Designing a minibinder against a bacterial pyrophosphokinase

The target was 2-amino-4-hydroxy-6-hydroxymethyldihydropteridine pyrophosphokinase, an enzyme of bacterial folate synthesis, and the binder was a 67-residue miniprotein. All structures and binding effects described here were predicted by computation, and none is an experimental finding.

Target sequence: MAIASSSVAVRVLLALGSNLGDRIGYLRAATAAIVERGYLERVRFSPIYETAPVGCSDQPNFLNCCITGTTSLPPDQLHSTLKALEVELGRKPRPRWHEREIDVDLILYGNLILRTPELEIPHPQALERAFVLIPAQAIAPEWIFPGTGRTIGELAATVKAEPPLRQIEESLFH

Starting binder: QEDDEEGLFVLTKKSLSKLFKNNSDEEVIEILKKQGYTDENIFVIFSLYKSYGFNSKDFEITIAKKQ

Folding the sequences together gives this model.
């Protein structure tokens, strides 16, 4: 059937994070893989932000960013591909709230709202996370966050940024 | 609040199964377009219907109408 194999391109928002090892290097490696392998096209990159970890006070600070683009992959396939990329880049199993070499999270997939045991879109904690919304509003402020009737810019303006985010000088593009 | 049903398209396992069982793929596409689903929505609906196999568990696909 042609529609299933057609060139439909769905806009997506991804959030990336790292607080272990060469944090900038992990963010850049993940971004490069996503672009070079064609998981997303027409990609835009947010600034990179630094935040202190919540919960485990001994951990290094997080670097967080977002990217937008379009994909021809179905949402479950994109999700599993991103999780496989995390493992490929050296992510090791660890308890929650512990250090991460790299996280690559699917935040929004078009206007889809999906809740299955394997996949939740929009990401269930995105609305509470300044380290998602603030980078996202830098590159997609006018996108409607599905289920809220609000733009990313509106949501970012009211999200609690505690601990505060600091934009760093380095960027994903170099 | 669970309100605004006018802001959502909701497709249940039962309604999807009936739709796909009674119509060809091309007919399903036209039906969904007439109901206001975008090409992106239709791509996702077909993908999820084929992927999850609607033989065992209830689920819903929900799509926000405006972006």
């Amino acid at each position: 059937m042609a529609i299933a194999s057609s060139s439909v391109a769905v806009r997506v928002l991804l959030a990336l994070g790292s607080n272990l090892g060469d944090r900038i290097g992990y963010l850049r490696a993940a971004t490069a893989a996503i672009v070079e392998r064609g998981y997303l096209e027409r990609v835009r990159f947010s600034p990179i932000y630094e935040t202190a970890p919540v919960g485990c006070s001994d951990q290094p600070n997080f670097l967080n960013c977002c990217i937008t683009g379009t994909t021809s992959l179905p949402p479950d396939q994109l999700h599993s591909t991103l999780k496989a990329l995390e493992v490929e880049l050296g992510r090791k199993p660890r308890p929650r709230w512990h250090e991460r070499e790299i996280d690559v999270d699917l935040i929004l997939y078009g206007n889809l709202i999906l809740r299955t045991p394997e996949l939740e879109i929009p990401h269930p904690q995105a609305l509470e996370r300044a380290f998602v919304l603030i980078p996202a509003q830098a590159i997609a402020p006018e996108w409607i966050f599905p289920g809220t009737g609000r733009t990313i810019g509106e949501l970012a303006a009211t999200v609690k940024a505690e601990p505060p985010l600091r934009q760093i000088e380095e960027s994903l593009f170099h | 609040q669970e309100d605004d049903e006018e802001g959502l398209f909701v497709l249940t396992k039962k309604s999807l199964s009936k739709l796909f069982k009674n119509n060809s793929d091309e007919e399903v596409i036209e039906i969904l377009k007439k109901q206001g689903y975008t090409d992106e929505n239709i791509f996702v609906i077909f993908s999820l219907y084929k992927s999850y196999g609607f033989n065992s568990k209830d689920f819903e696909i929900t799509i926000a109408k405006k972006q």

The site combined a largely hydrophobic surface with an exposed strand edge. The binder's third helix lay across target Val8, Val10, Leu73, Pro74, Pro75, Leu112 and Leu114, while its second helix touched the target's N-terminus. In the binder's second strand, Thr62 and Ala64 formed backbone hydrogen bonds with target Ile113 and Asn111. Each variant was made from, and compared with, the best design so far, called the template.

1. In the Asn41Phe variant, predicted recognition of the target was poorer than in the template. Asn41, in the binder's third helix, had hydrogen-bonded to target Asn111, and with phenylalanine no reliable complex emerged. A bulky ring unable to make that bond probably suited this polar spot badly. The edit was dropped.

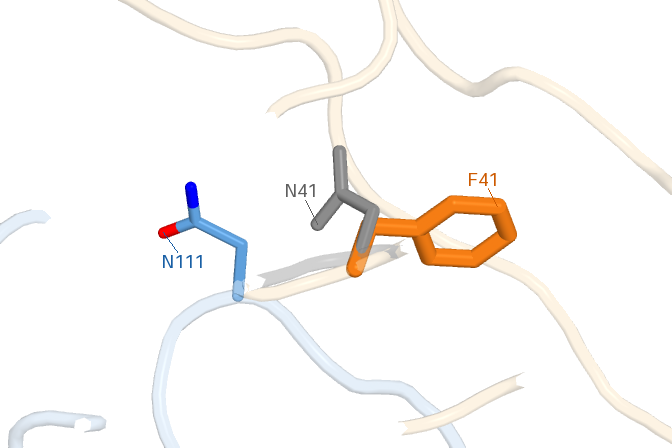
Asn41Phe beside target Asn111, with the old side chain in gray, the new one in orange and target residues in blue. Dashes in these pictures mark polar contacts in a single prediction; the text counts only contacts that most of the models share.

2. As for Glu40Gln, the binder was predicted to bind about as well as before. Glu40, in the same helix, had rested against target Val10. Glutamine kept that contact and added a hydrogen bond to the backbone of target Ala9. The two side chains are similar in size, and the charge apparently mattered little. The template kept Glu40.

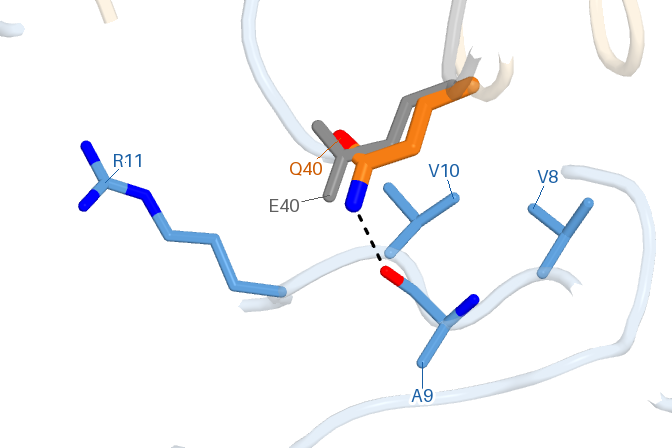
Glu40Gln with target Val8, Ala9, Val10 and Arg11.

3. Introduced into the template, Leu8Glu + Ile29Asn + Phe43Arg + Gln67Asn produced a predicted loss in binding, with no dependable docking arrangement. Binder Phe43 had covered target Val8, Leu73 and Pro74, and Ile29 had met target Met1 and Ile3. Leu8 had grazed target Ile113, and the terminal Gln67 had touched target Asn111. Replacing three hydrophobic side chains with polar or charged ones plausibly spoiled the packing, but no single edit could be blamed. All four were discarded.

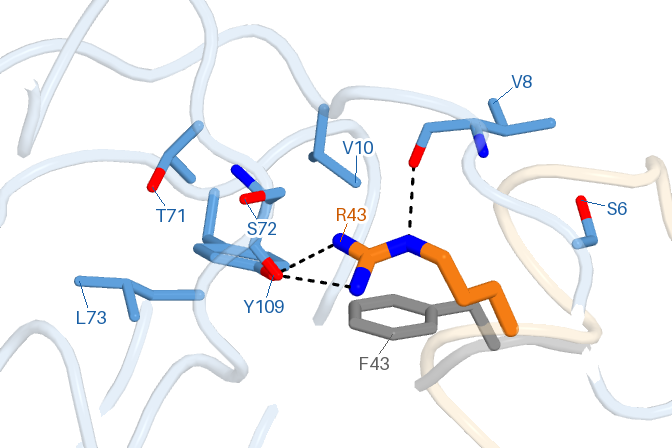
Phe43Arg with nearby target residues, including Val8, Val10, Leu73 and Tyr109.

4. Relative to the template, Glu60Thr seemed to strongly favor complex formation in the model. Glu60, in the binder's second strand, had only brushed target Leu114, and threonine brushed both Ile113 and Leu114. Elsewhere, binder Glu6 gained hydrogen bonds to the backbone of target Gly147 and Gly149, and binder Leu48 reached target Leu112. The faint contacts at position 60 did not explain so large a gain, although threonine's preference for strands may have steadied the binder. This variant became the template.

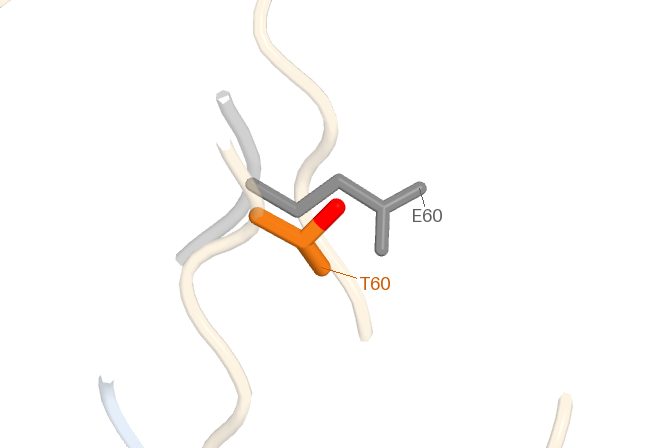
Glu60Thr, with no target residue close enough to be drawn.

5. Once Glu2Lys was made, the predicted interaction with the target remained about as in the template. Neither side chain at this position in the binder's N-terminal loop held a lasting contact, which may explain why charge reversal was tolerated. Binder Glu6 lost its hydrogen bond to target Gly149 without evident cost. The edit was not kept.

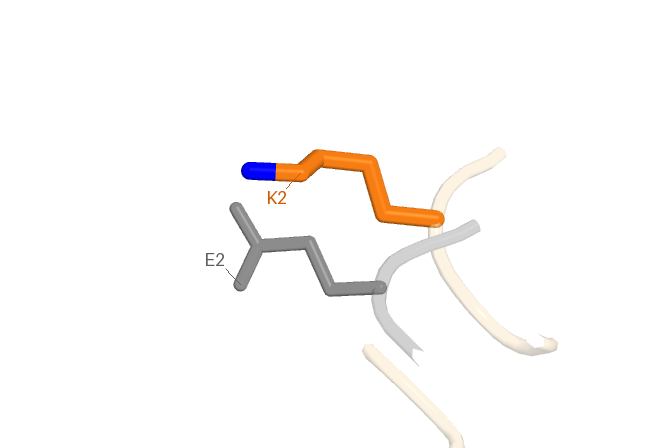
Glu2Lys, with no target residue near enough to appear.

6. The effect of Glu40Trp on predicted binding was strongly negative. The binder's glutamate had lain against target Val10, whereas tryptophan gave no trustworthy placement on the target. Since glutamine had been tolerated here, the likely problem was the large, rigid indole rather than the lost charge. The template was unchanged.

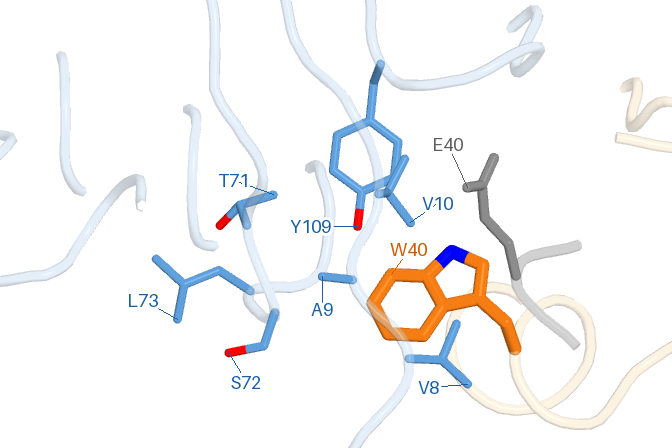
Glu40Trp amid target residues including Val8, Val10, Leu73 and Tyr109.

7. In the Lys57Tyr variant, predicted recognition of the target was improved over the template. Lys57, in the loop before the binder's second strand, had made no persistent contact. Tyrosine lay against target Thr116, Pro117 and Glu118 and hydrogen-bonded to Glu118. A ring that could cover proline while offering a hydroxyl to a polar neighbor seemed well matched to this mixed surface. The edit was carried forward.

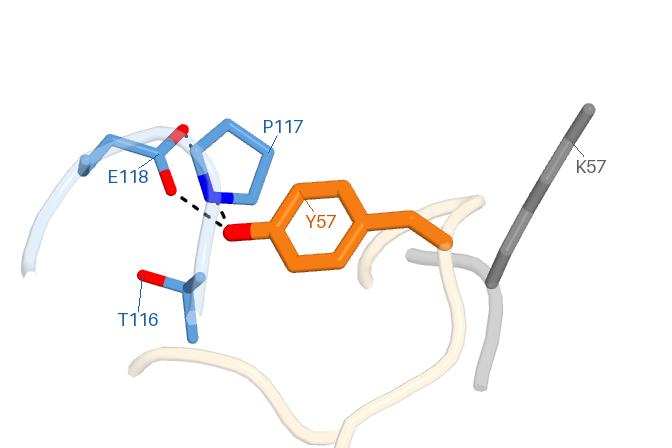
Lys57Tyr with target Thr116, Pro117 and Glu118.

8. As for Asp4Arg + Leu8Phe + Glu26Asp + Phe43Trp, the binder ended up with better predicted binding. Binder positions 4, 8 and 26 had lacked stable contacts. Arg4 now lay against target Ile144 and Gly149, hydrogen-bonded to the Gly149 backbone and formed a salt bridge with target Glu154. Phe8, in the first strand, met target Ile113 and Gly147, while Asp26 only skimmed target Ala2. Trp43 kept the phenylalanine's contacts and added target Ile3 and Ser72. Binder Asp3 also paired with target Arg150, and binder Tyr52 reached target Asp76. Both charge pairing and wider packing could have helped, so no edit took sole credit. All four entered the template.

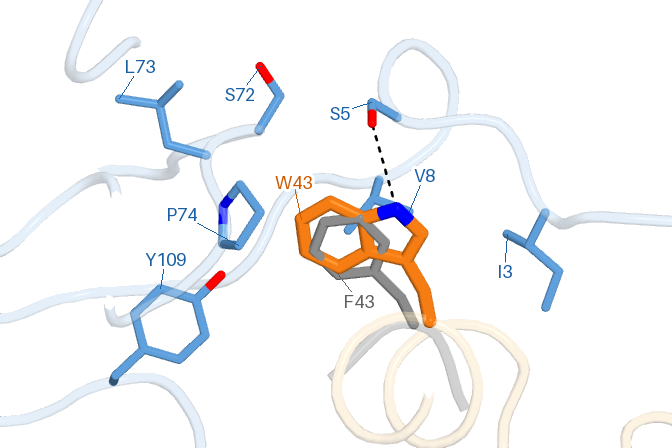
Phe43Trp with target Ile3, Ser5, Val8, Ser72, Leu73, Pro74 and Tyr109.

9. Introduced into the template, Leu48Phe produced a large predicted loss in binding. Leu48, in the binder's third helix, had nestled among target Pro75, Leu112 and Leu114, but phenylalanine retained only Leu114. Binder Asp3, Arg4 and Glu6 also lost contacts, and new hydrogen bonds from binder Asn41 and Tyr57 did not compensate. The ring probably fitted the leucine's niche poorly and shifted the binder. Leu48 stayed.

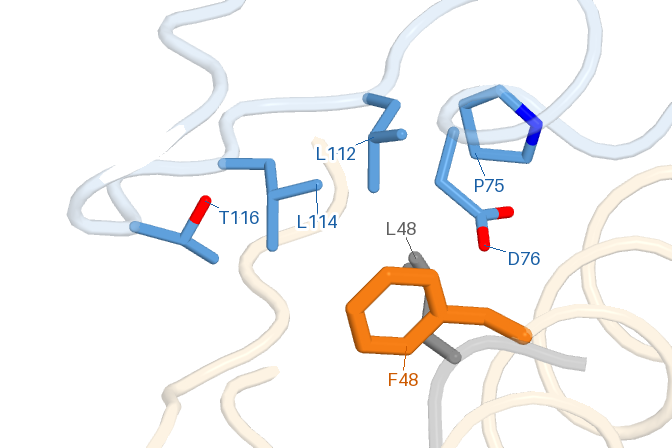
Leu48Phe with target Pro75, Asp76, Leu112, Leu114 and Thr116.

10. Relative to the template, Asp3Arg seemed to leave predicted complex formation unaffected. Asp3, in the binder's N-terminal loop, had formed a salt bridge with target Arg150. Arginine still touched Arg150 despite their like charges, and hydrogen-bonded to the backbone of target Thr148. Either the salt bridge was worth little or the new contacts offset its loss. The template kept Asp3.

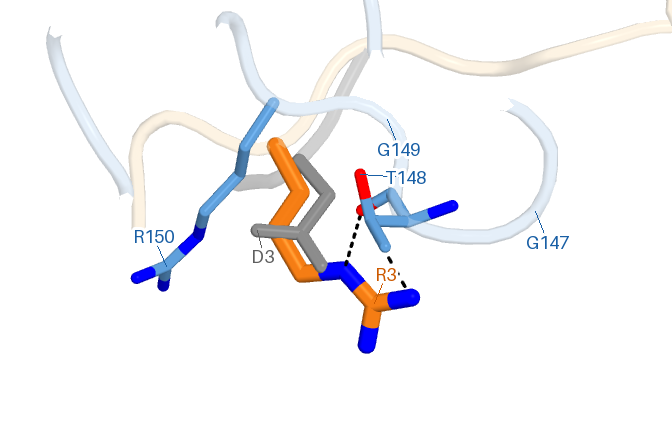
Asp3Arg with target Gly147, Thr148, Gly149 and Arg150.

11. Once Lys66Glu was made, the modelled interaction was essentially preserved. Lys66, near the binder's C-terminus, had touched target Ile144 and hydrogen-bonded through its backbone to target Asn111. Glutamate made only glancing contact with Asn111, while binder Ile63 settled against that residue. The lysine's contacts therefore appeared dispensable. The edit was not adopted.

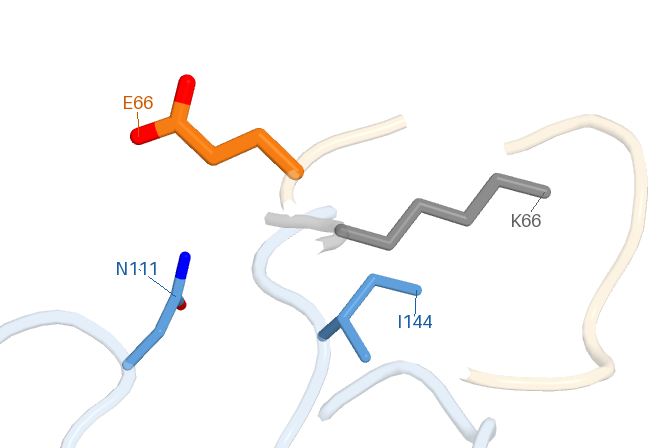
Lys66Glu with target Asn111 and Ile144.

12. The effect of Ile63Phe on predicted binding was neutral. Ile63, in the binder's second strand, had scarcely reached target Asn111 and Leu112, and phenylalanine pressed against both. Binder Asn41 and Val44 also gained contacts, but binder Asp3 lost its salt bridge and Arg4 loosened from target Gly149. The gains and losses may have cancelled. Ile63 was retained.

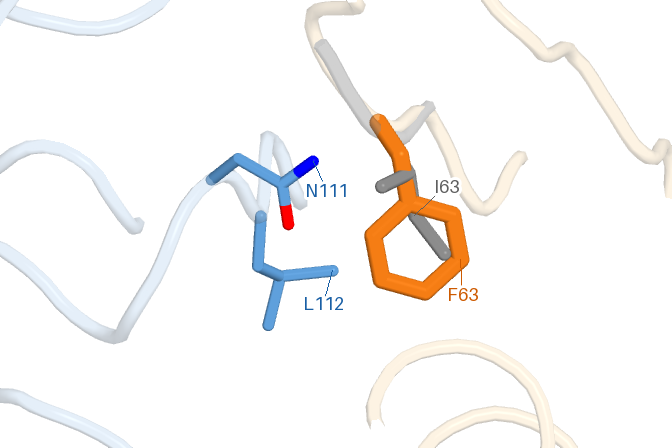
Ile63Phe with target Asn111 and Leu112.

13. In the Glu2Lys variant, now made on the updated template, predicted recognition was again about equal to that of the template. Although its binder neighbors Asp3 and Arg4 had since engaged the target, position 2 still formed no sustained contact with either charge. Glu2 remained.

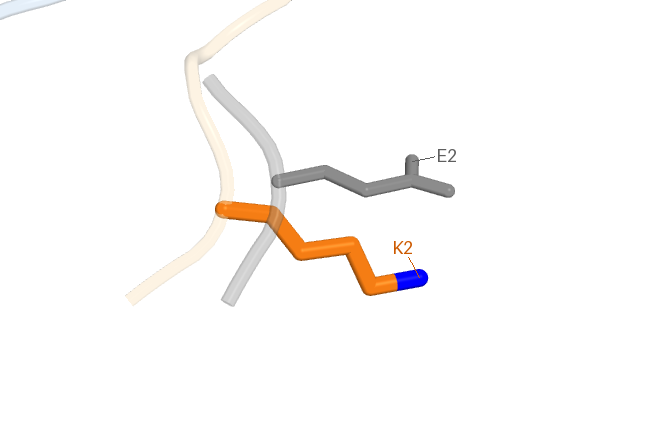
Glu2Lys in the updated template, with no target residue within drawing range.

14. As for Arg4Tyr, the binder was predicted to bind worse. Binder Arg4 had engaged target Ile144, Gly149 and Glu154, whereas tyrosine held no lasting contact. Binder Asp3 also lost target Arg150, and binder Glu6 lost target Gly147. This suggested that the long, positively charged arginine helped moor the whole N-terminal loop, a role that neither tyrosine nor the original aspartate filled. Arg4 was kept.

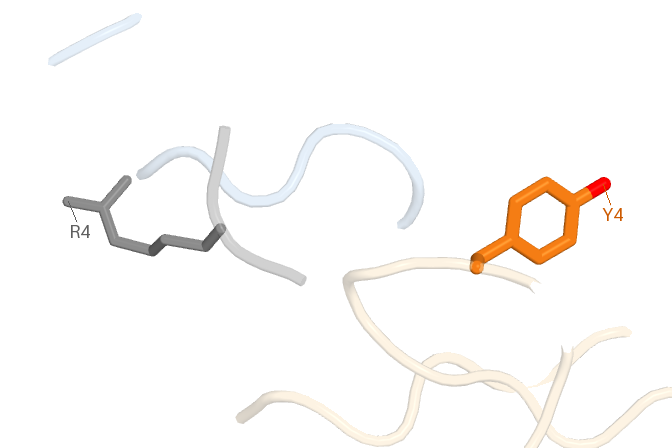
Arg4Tyr, with the old binder laid onto the new pose and no target residue close enough to be drawn.

15. Introduced into the template, Trp43Phe produced no net change in predicted binding. Phenylalanine at this helical binder position still covered target Ile3, Ser5, Val8, Leu73 and Pro74, giving up only Ser72. Either aromatic ring evidently sufficed, implying that tryptophan had not driven the gain in variant 8. The template kept Trp43.

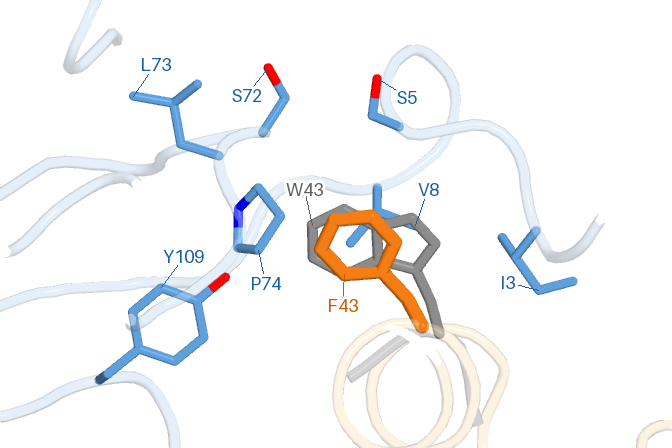
Trp43Phe with target Ile3, Ser5, Val8, Ser72, Leu73, Pro74 and Tyr109.

16. Relative to the template, Glu6Asp + Tyr57Leu + Ile63Met + Gln67Met seemed to strongly disfavor complex formation, and the model found no convincing bound arrangement. Binder Glu6 had hydrogen-bonded to the backbone of target Gly147, Thr148 and Gly149, which the shorter aspartate might not reach. Leucine lacked the ring and hydroxyl that Tyr57 had presented to target Pro117 and Glu118. Binder Ile63 and Gln67 had made only marginal contacts. The first two edits were thus the likelier causes, though none was tested alone. All were rejected.

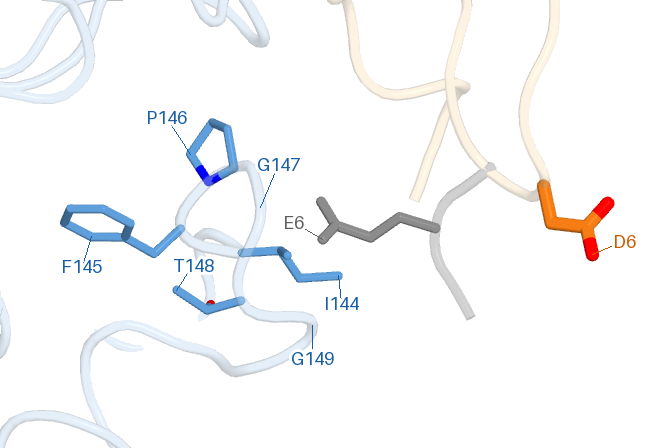
Glu6Asp, with the variant laid onto the earlier design's pose, beside target residues Ile144 through Gly149.

The best design overall was variant 8, which differed from the start by Asp4Arg + Leu8Phe + Glu26Asp + Phe43Trp + Lys57Tyr + Glu60Thr. Its interface was modelled with confidence, and its predicted binding was far better than that of the starting binder.

Final binder: QEDREEGFFVLTKKSLSKLFKNNSDDEVIEILKKQGYTDENIWVIFSLYKSYGFNSYDFTITIAKKQ

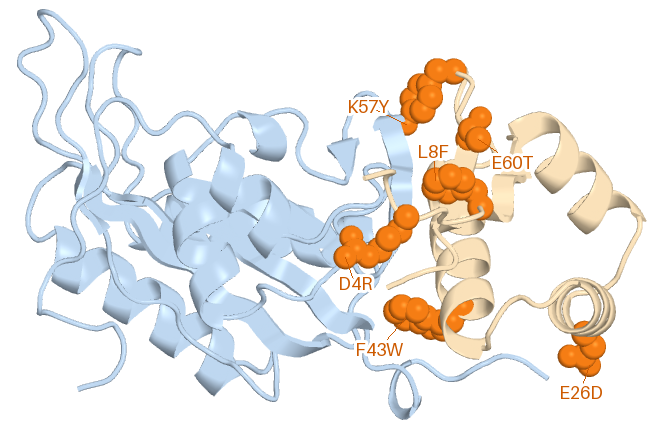
The whole final complex, with the target in pale blue, the binder in pale orange and side chains that differ from the start as orange spheres.

The predictions favored a hydrophobic helix face of carefully sized side chains: phenylalanine or tryptophan at binder position 43 over target Val8, Leu73 and Pro74, leucine at 48 among target Pro75, Leu112 and Leu114, and glutamate or glutamine at 40 beside target Val10. Next to this helix, binder Thr62 and Ala64 paired with the target's backbone, and threonine was much preferred to glutamate at 60. At the edges, the predictions favored tyrosine at 57 against target Pro117 and Glu118, and arginine at 4 near target Glu154. Binder Glu6 and Phe8 also engaged the target's Gly147 loop, although their separate worth was untested.

Binder positions 2, 3 and 66 tolerated charge reversal, and 63 accepted a larger ring without benefit. The predictions argued against tryptophan at 40, phenylalanine at 41 or 48 and tyrosine at 4. Less certainly, since those edits came in groups, they also discouraged making the hydrophobic contacts polar, shortening Glu6 or giving up Tyr57.